Q: The target is the protein NrdI from Sphingobacterium: MVYFNIIKTPLLMAVYYDTKTGNVRNFIKKLLAMASNMIAININDINEGDVLLPGHLITYTTGSGSVPVTTQYFRERNFQSVLSISASGNKNWGKNFSVSGDILAERYALFLVHKFEMTGFEEDVKKVLKDIFSIEECRSRIL

The starting binder is an antibody Fv: VH: QVQLQESGPGLVKPSETLSLTCTVSGFTDTNFFIHWVRQAPGKGLEWLGVINYNGWTNYNTPFTSRLTISVDTSKNQFSLKLSSVTAADTAVYYCARADVRLRVHWGQGTLVTVSS VL: EIVLTQSPDFQSVTPKEKVTITCRASQSIRFYLHWYQQKPDQSPKLLIKHTEHLVSGIPSRFSGSGSGTDFTLTINSLEAEDAATYYCQQIFVEPYTFGQGTKLEIK

Backbone model:
């Protein structure tokens, strides 16, 4: 029998995502199926003047290995509300695999949570959930 | 456009269960959550709990044993039940809708009096 | 849980004066603080979200500032309609607690 740490009720959590080919959208579907306390919104549905709940960014890498323009613009306007980043990519691109996550983490000093291939496997979804919960637990803990 | 309306009995006897409904209309998507907040006469605001459209809830610690918040998505109704009430539970009860873009809408509130 | 303590509890003020209300959090909430106005027999009205962001339709005489544990709501040139009770609320972590309130009255 594995002992569980009883964590006081997890917070309502926001996920902000950018997607082009549906890979990230499919990852989001898997994520939401595992965590009912999450609300996800496509960053293209967020208006320029909006003030956002703290949340976690999940994006993709362009074929040229760059940060999507929509993701870059979103991050610049909302840097104080983005707590972490995960990125999708294609391992066939070698060094360009999910590099948008590395670029964003370095440029904005964000905590890089996970890089995953395409839509991600179940283990990728579990990894992202575990690390997001850990970040939220640290944010909510009273020292 | 977004509208919230609380409804309930107004008077509840001690030791019984207080039961309220918040009906929400005028929304275009379900990416929001409903907070319940109460205010005793002449007192400040007290946060009770939250529910999202999926039915996930979180309650303020003093209420975890007595409070149940639920949703009926077929009617867009959010319900609050508070068991074993005392006079200290007399308050105006509000529901409020918020989303990740921090657009906030409050109901008008409904007074519940706990009295014999 | 995060406790918010407002100061003062009550203030009687003259129209056209500058009013400041403070809210102190028991631990850092970064900038995740809302300000509400409530008039008798009315629902709370959101004035400012995330410390300093004025809600559309709220007069520009209202402003907010602060970070971490110390926050201020300012009303520049008070008007008679501003007589109300003001609440801060933190939305950093659940439970989303409120301050005890500050009542402003007109002299």
């Amino acid at each position: 029998m594995v002992y569980f740490n009883i964590i006081k009720t997890p917070l309502l959590m926001a996920v902000y995502y950018d997607t082009k080919t549906g890979n990230v959208r499919n990852f989001i579907k898997k994520l939401l199926a595992m965590a009912s306390n999450m609300i996800a919104i496509n960053i293209n549905d967020i208006n320029e003047g909006d003030v956002l709940l703290p949340g976690h960014l999940i994006t993709y890498t362009t074929g040229s290995g760059s940060v999507p323009v929509t993701t870059q613009y979103f991050r610049e306007r909302n840097f104080q509300s983005v707590l972490s980043i995960s990125a999708s990519g294609n391992k066939n691109w070698g060094k360009n695999f999910s590099v948008s996550g590395d670029i964003l983490a370095e440029r904005y000093a964000l905590f890089l949570v996970h890089k995953f291939e395409m839509t991600g496997f179940e283990e990728d979804v579990k990894k992202v959930l575990k690390d997001i919960f850990s970040i939220e637990e640290c944010r909510s803990r009273i020292l | 456009q977004v509208q919230l309306q609380e409804s309930g009995p107004g008077l509840v006897k001690p030791s019984e269960t207080l039961s309220l409904t918040c009906t929400v209309s005028g929304f275009t998507d379900t990416n929001f959550f409903i907070h319940w907040v109460r205010q005793a006469p002449g007192k400040g605001l007290e946060w009770l709990g939250v529910i999202n459209y999926n039915g996930w809830t979180n309650y303020n610690t003093p209420f975890t044993s007595r409070l149940t918040i639920s949703v009926d998505t077929s009617k867009n109704q959010f319900s609050l039940k508070l068991s074993s009430v005392t006079a200290a539970d007399t308050a105006v009860y509000y529901c409020a809708r918020a989303d990740v873009r921090l657009r906030v809408h409050w109901g008008q509130g409904t007074l519940v009096t706990v009295s014999s | 849980e995060i406790v918010l303590t407002q100061s003062p509890d009550f203030q009687s003020v003259t129209p056209k004066e500058k009013v400041t209300i403070t809210c102190r959090a028991s631990q850092s909430i970064r900038f995740y603080l809302h300000w509400y106005q409530q008039k008798p027999d009315q629902s709370p009205k959101l004035l400012i979200k995330h410390t300093e962001h004025l809600v559309s339709g709220i007069p520009s005489r209202f402003s907010g500032s602060g970070s971490g544990t110390d926050f201020t709501l300012t009303i520049n040139s008070l008007e008679a309609e501003d007589a109300a009770t003001y609440y801060c609320q933190q939305i950093f972590v659940e439970p989303y607690t409120f301050g005890q309130g500050t009542k402003l009255e007109i002299k």

Where do they meet?

A: The heavy chain covers a hydrophobic patch around target Leu12, Ile39, Ile41 and Leu53, while the light chain reaches target Val51, Pro54, Gln80 and Arg139. Numbering is sequential along each chain and follows no antibody scheme. Every structure and outcome here is computed, and no binding has been measured.

Q: The first round pairs light-chain Tyr32 to Met with light-chain His50 to Phe. Would I regret ordering that?

A: Probably; predicted binding gets worse. Phe50 extends from target Val51 to Leu53 and Pro54, but Met32 lacks the tyrosine's hydrogen bond to the target Gln80 backbone. Heavy-chain Leu102 also loses target Leu52 and Leu53, and light-chain Phe92 loses its hydrogen bond to target Arg139. These losses may outweigh the gains. The start remains the incumbent, the design each round builds on.

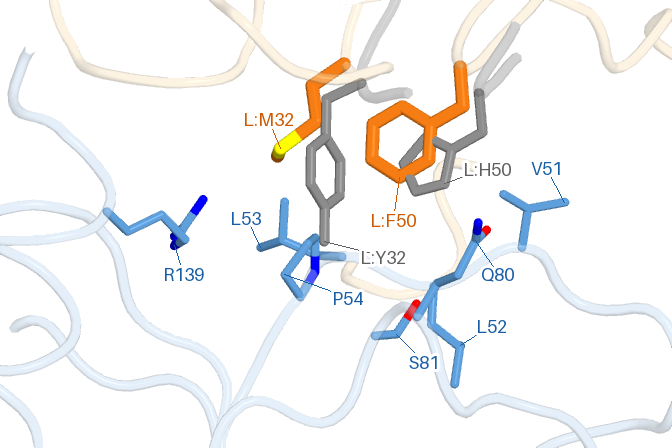
Light-chain Tyr32 to Met and His50 to Phe, with old side chains gray, new ones orange, and target residues including Val51, Pro54 and Gln80 blue. Throughout, dashed lines are the polar contacts of just the one model drawn; the text goes by what most predictions agree on, which may be fewer bonds.

Q: If the incumbent acquires heavy-chain Trp56 to His and Asp99 to Trp, which way would binding move?

A: Sharply downward, most likely, with no reliable pose predicted. Trp56 lies against target Pro10, Leu11, Leu12, Ser36 and Asn37, whereas Asp99 only grazes target Leu53. Shrinking the broad ring or crowding position 99 could each be responsible.

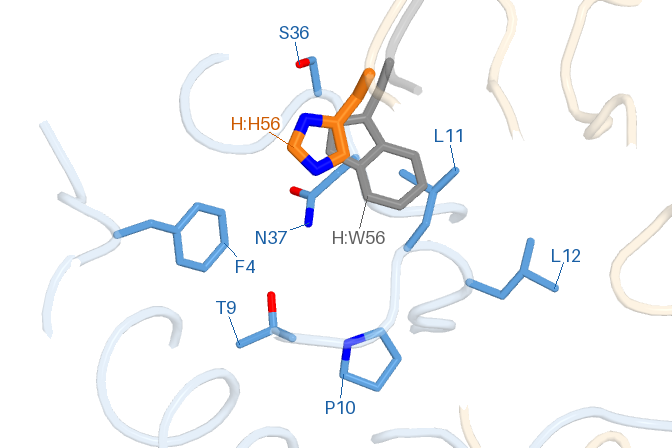
Heavy-chain Trp56 to His, beside target Pro10, Leu11, Leu12, Ser36 and Asn37.

Q: How do heavy-chain Phe32 to Val and Val100 to Lys look for binding?

A: Very poor; predicted binding deteriorates greatly, and the complex becomes uncertain. Phe32 only brushes target Ile39, but Val100 nestles among target Ile39, Ile41 and Leu53. Burying a charge there is a plausible cause, though the lysine is not tested alone.

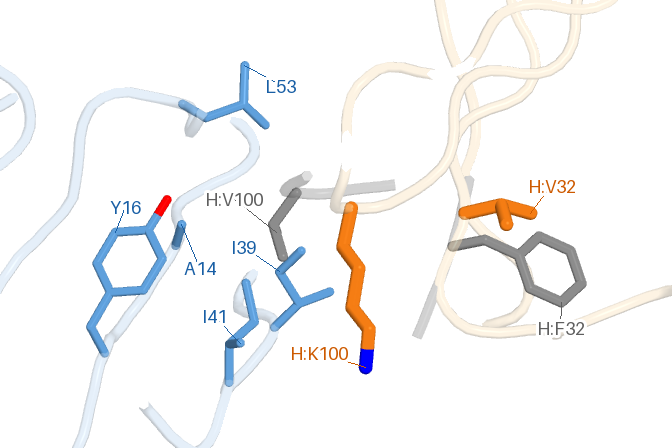
Heavy-chain Phe32 to Val and Val100 to Lys, near target Ile39, Ile41 and Leu53.

Q: How would heavy-chain Phe32 to Tyr change the interaction with the target?

A: It likely wouldn't change it. Either ring just skims target Ile39, so the hydroxyl appears to have little to do. Light-chain Ile2 and Val93 pick up target Leu143 without evident benefit, and the incumbent stays.

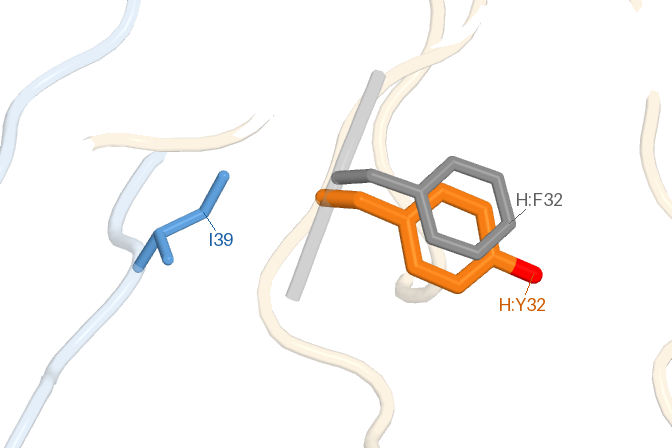
Heavy-chain Phe32 to Tyr, beside target Ile39.

Q: Are heavy-chain Asn52 to His and Arg101 to His replacements I'd regret ordering?

A: Probably; modelled binding gets far worse. Asn52 hydrogen-bonds to the target Ser36 backbone, and Arg101 touches target Ile41 and forms a salt bridge with target Asp50. Histidine may fill neither role well, but without a trustworthy pose the cause stays open.

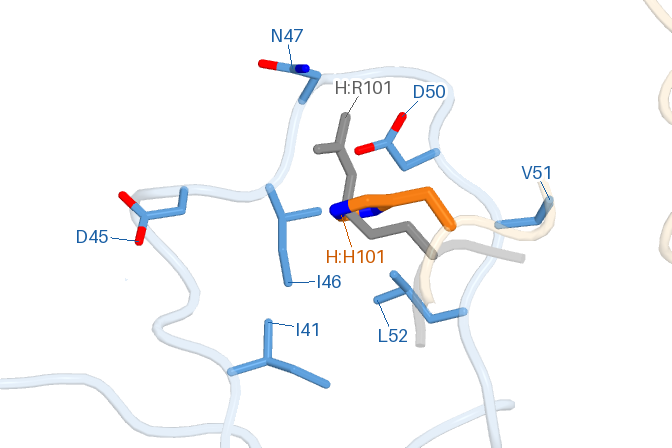
Heavy-chain Arg101 to His, near target Ile41, Ile46 and Asp50.

Q: Suppose the incumbent takes heavy-chain Phe32 to Met and Leu102 to Phe. Where would binding go?

A: Far downward, in the prediction, and the antibody has no dependable placement. Phe32 hardly meets the target, while Leu102 fits against target Val51, Leu52 and Leu53. A rigid ring may be too bulky there, although the methionine could contribute.

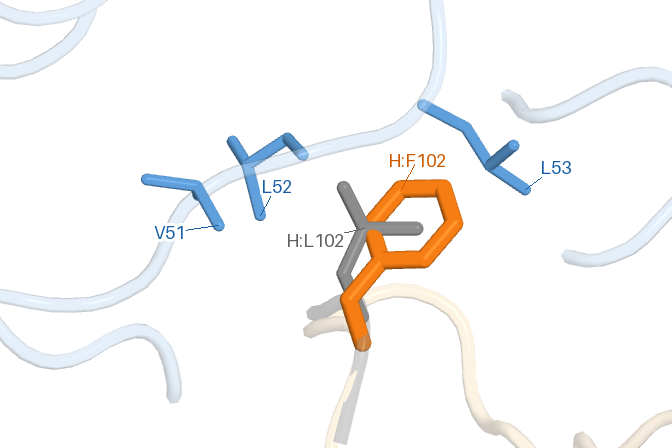
Heavy-chain Leu102 to Phe, beside target Val51, Leu52 and Leu53.

Q: How does heavy-chain Asn31 to Leu look?

A: Promising: predicted binding improves. Asparagine in this CDR-H1 position touches target Ile39, and leucine reaches Ile41 as well. A nonpolar side chain plausibly suits these isoleucines on the target's strand. This variant becomes the incumbent.

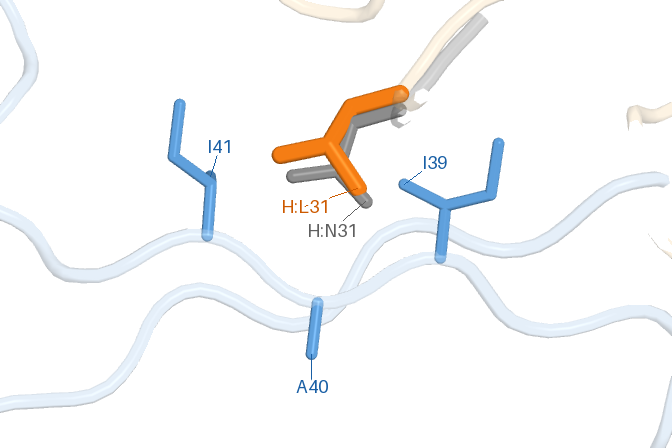
Heavy-chain Asn31 to Leu, beside target Ile39, Ala40 and Ile41.

Q: How would heavy-chain Arg101 to Ile change the interaction?

A: It is expected to weaken it. Isoleucine still touches target Asp50 and adds Ile46 and Leu52, but it gives up the salt bridge to Asp50. The packing of this short, branched side chain apparently doesn't repay that loss.

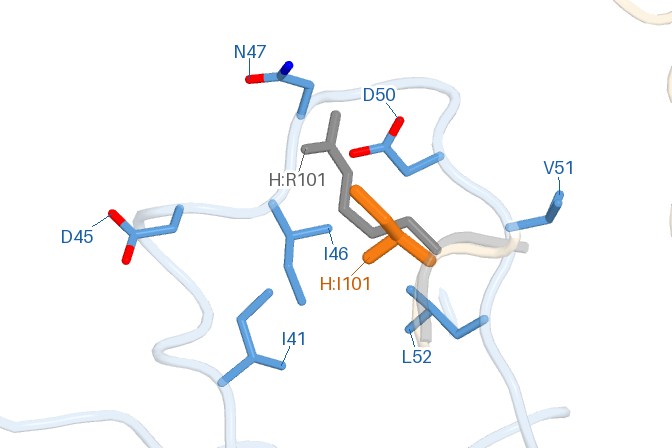
Heavy-chain Arg101 to Ile, near target Ile46, Asp50 and Leu52.

Q: Would I regret ordering heavy-chain Val50 to Glu with heavy-chain Val100 to Glu?

A: Probably; computed binding gets far worse, and no convincing pose emerges. Heavy-chain Val50 has no consistent target contact, but the incumbent's Val100 sits among target Ala14, Tyr16, Ile39, Ile41 and Leu53. As with lysine, charge in that hydrophobic patch is suspect, though Glu50 might also disturb the antibody itself.

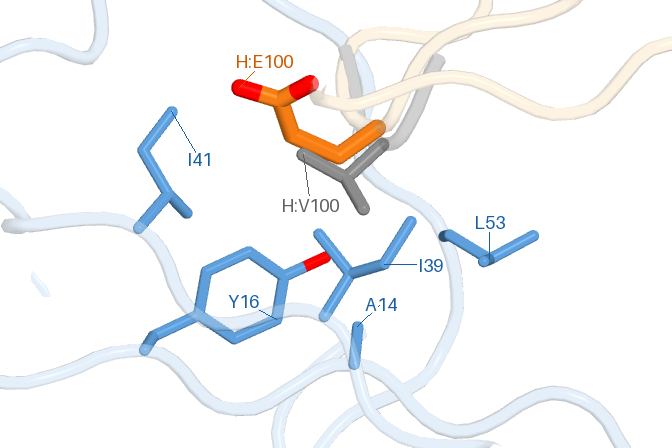
Heavy-chain Val100 to Glu, overlaid on the earlier design's pose, near target Tyr16, Ile39, Ile41 and Leu53.

Q: If the incumbent acquires heavy-chain Leu31 to Asn and Arg101 to Tyr, which direction would binding move?

A: Upward, the prediction says, making this the new incumbent. Asn31 lets go of target Ile41, while Tyr101 trades the salt bridge for packing against target Asp50 and Leu52. Light-chain Tyr32 shifts its hydrogen bonding from the target Gln80 backbone to target Ser81 and the Leu52 backbone, and also meets target Leu53.

With Asn31 restored, Tyr101 is the only difference from the start, so it accounts for the gain over that design. Its broad ring may cover this surface better than isoleucine does.

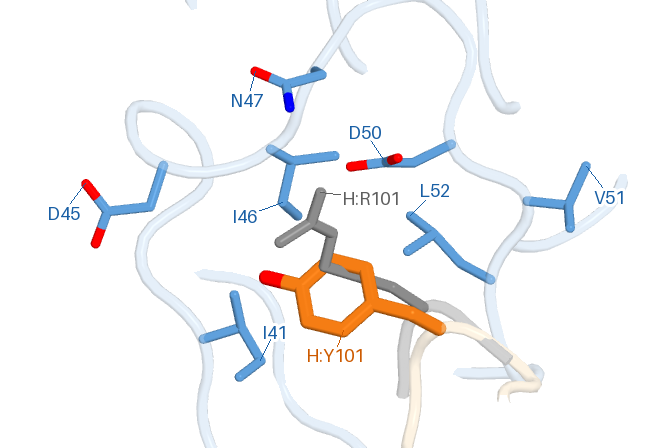
Heavy-chain Arg101 to Tyr, near target Ile46, Asp50 and Leu52.

Q: How do heavy-chain Asn52 to Leu and light-chain Phe92 to Trp look for binding?

A: Promising: modelled binding improves. The incumbent's Asn52 only grazes target Ser36 and Asn37, whereas leucine settles against target Leu12, Asn37 and Ile39. Trp92 keeps the contacts with target Pro54 and Arg139, including the backbone hydrogen bond, and extends to target Leu83. Both add hydrophobic contact, so their shares of the gain are unknown. Both carry forward.

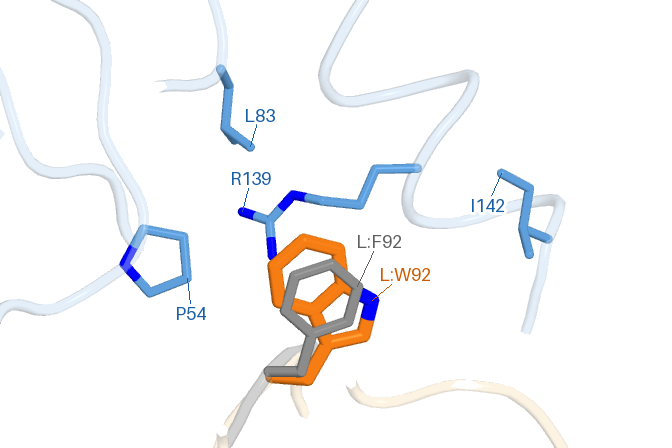
Light-chain Phe92 to Trp, beside target Pro54, Leu83, Arg139 and Ile142.

Q: How would heavy-chain Phe33 to Leu with light-chain Tyr32 to Val change the interaction?

A: The pair is predicted to weaken it. Leu33 retains target Leu12 and Ile39 but no longer reaches Leu53. Val32 loses the tyrosine's hydrogen bonds and its contact with target Leu53, and scarcely meets Pro54. The smaller side chains probably leave this central stretch less well covered.

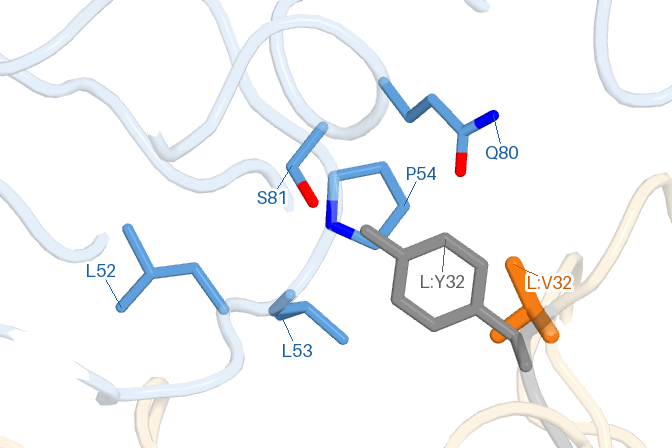
Light-chain Tyr32 to Val, near target Leu52, Leu53, Pro54 and Ser81.

Q: Is heavy-chain Val100 to Tyr something I'd regret ordering?

A: Not really; predicted binding is about unchanged. Tyrosine keeps target Ile39 and Ile41 and the backbone-to-backbone hydrogen bond with target Leu53, while its packing moves from Leu53 to Ile46. Light-chain Lys49 gains a salt bridge to target Asp50, but heavy-chain Asn31 and Phe33 lose target Ile39. The changes may cancel, and the incumbent keeps valine.

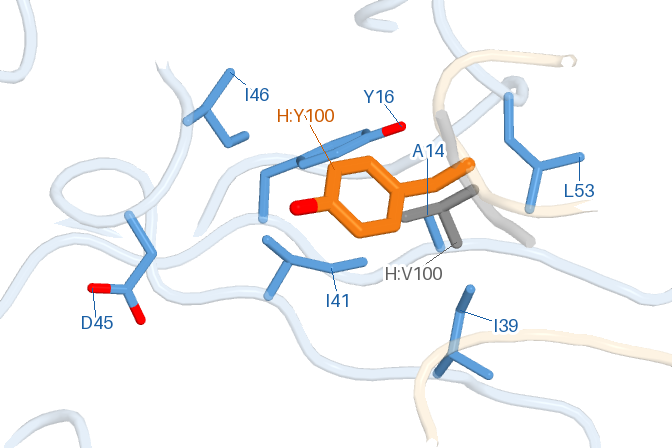
Heavy-chain Val100 to Tyr, among target Ile39, Ile41, Ile46 and Leu53.

Q: Give the incumbent heavy-chain Tyr101 to Arg and light-chain Tyr32 to Leu. Where would binding move?

A: Probably nowhere; the prediction stays flat and the incumbent stands. Arg101 regains the salt bridge with target Asp50 and exchanges target Leu52 for Ile41. Leu32 loses the hydrogen bonds and holds only target Pro54. The contacts don't explain why giving up both tyrosines costs so little here.

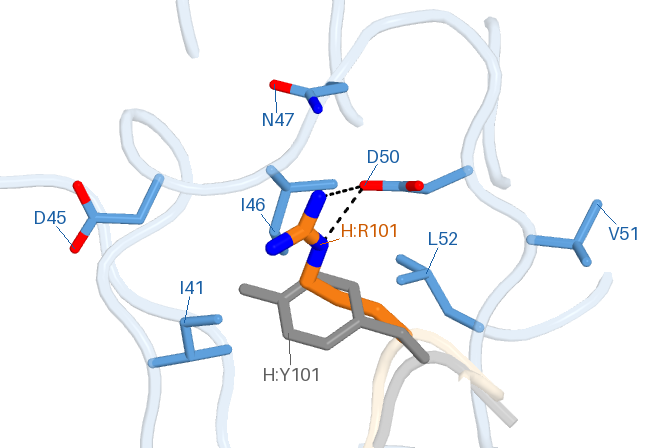
Heavy-chain Tyr101 to Arg, near target Ile41, Ile46, Asp50 and Leu52.

Q: How do heavy-chain Tyr101 to Phe and light-chain Tyr32 to Phe look?

A: Unremarkable, with computed binding about the same. Phe101 meets target Ile46, Asp50 and Leu52 just as tyrosine does. Light-chain Phe32 loses the hydrogen bonds but rests against target Leu53, Pro54 and Ser81. The hydroxyls seem dispensable, and the incumbent stays.

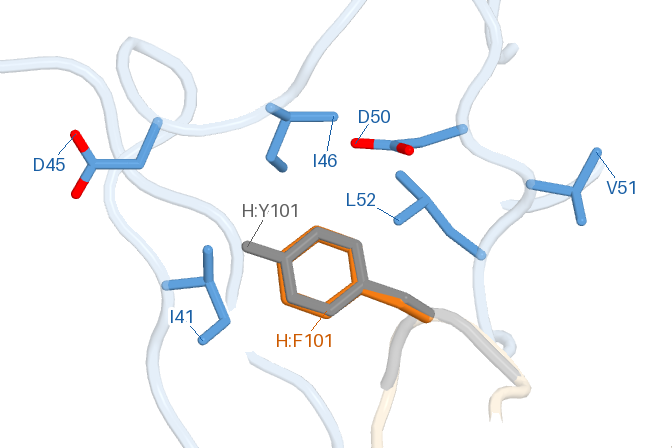
Heavy-chain Tyr101 to Phe, near target Ile46, Asp50 and Leu52.

Q: Which design ranks best overall?

A: The one from round eleven, carrying heavy-chain Asn52 to Leu, heavy-chain Arg101 to Tyr and light-chain Phe92 to Trp. Its interface is modelled with confidence, and it is predicted to bind far better than the start.

Its sequence is: VH: QVQLQESGPGLVKPSETLSLTCTVSGFTDTNFFIHWVRQAPGKGLEWLGVILYNGWTNYNTPFTSRLTISVDTSKNQFSLKLSSVTAADTAVYYCARADVYLRVHWGQGTLVTVSS VL: EIVLTQSPDFQSVTPKEKVTITCRASQSIRFYLHWYQQKPDQSPKLLIKHTEHLVSGIPSRFSGSGSGTDFTLTINSLEAEDAATYYCQQIWVEPYTFGQGTKLEIK

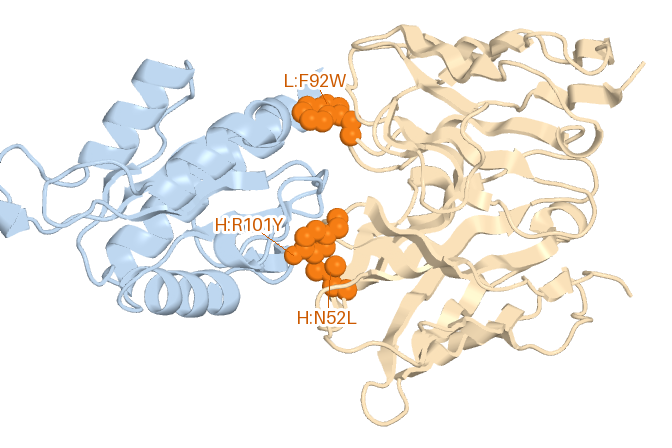
The whole final complex, with the target pale blue, the binder pale orange and the side chains that differ from the start as orange spheres.

Q: What does this target want from a binder?

A: The predictions favor broad hydrophobic coverage of target Leu12, Ile39, Ile41 and the stretch from Val51 to Pro54. Heavy-chain Phe33, Trp56, Val100 and Leu102 supply the core, with position 100 holding the target Leu53 backbone and accepting valine or tyrosine. Heavy-chain Leu52 and light-chain Trp92 are favored as a pair, and heavy-chain Leu31 helps in the starting background.

At heavy-chain 101 they favor an aromatic ring, although arginine ties when paired with light-chain Leu32. Light-chain 32 accommodates tyrosine, phenylalanine or leucine in the combinations tried.

They argue against isoleucine at heavy-chain 101. On evidence from paired replacements only, they also discourage charge at heavy-chain 100, histidine at heavy-chain 52 and 101, extra bulk at heavy-chain 99 and 102, smaller side chains at heavy-chain 33 and 56, and valine or methionine at light-chain 32.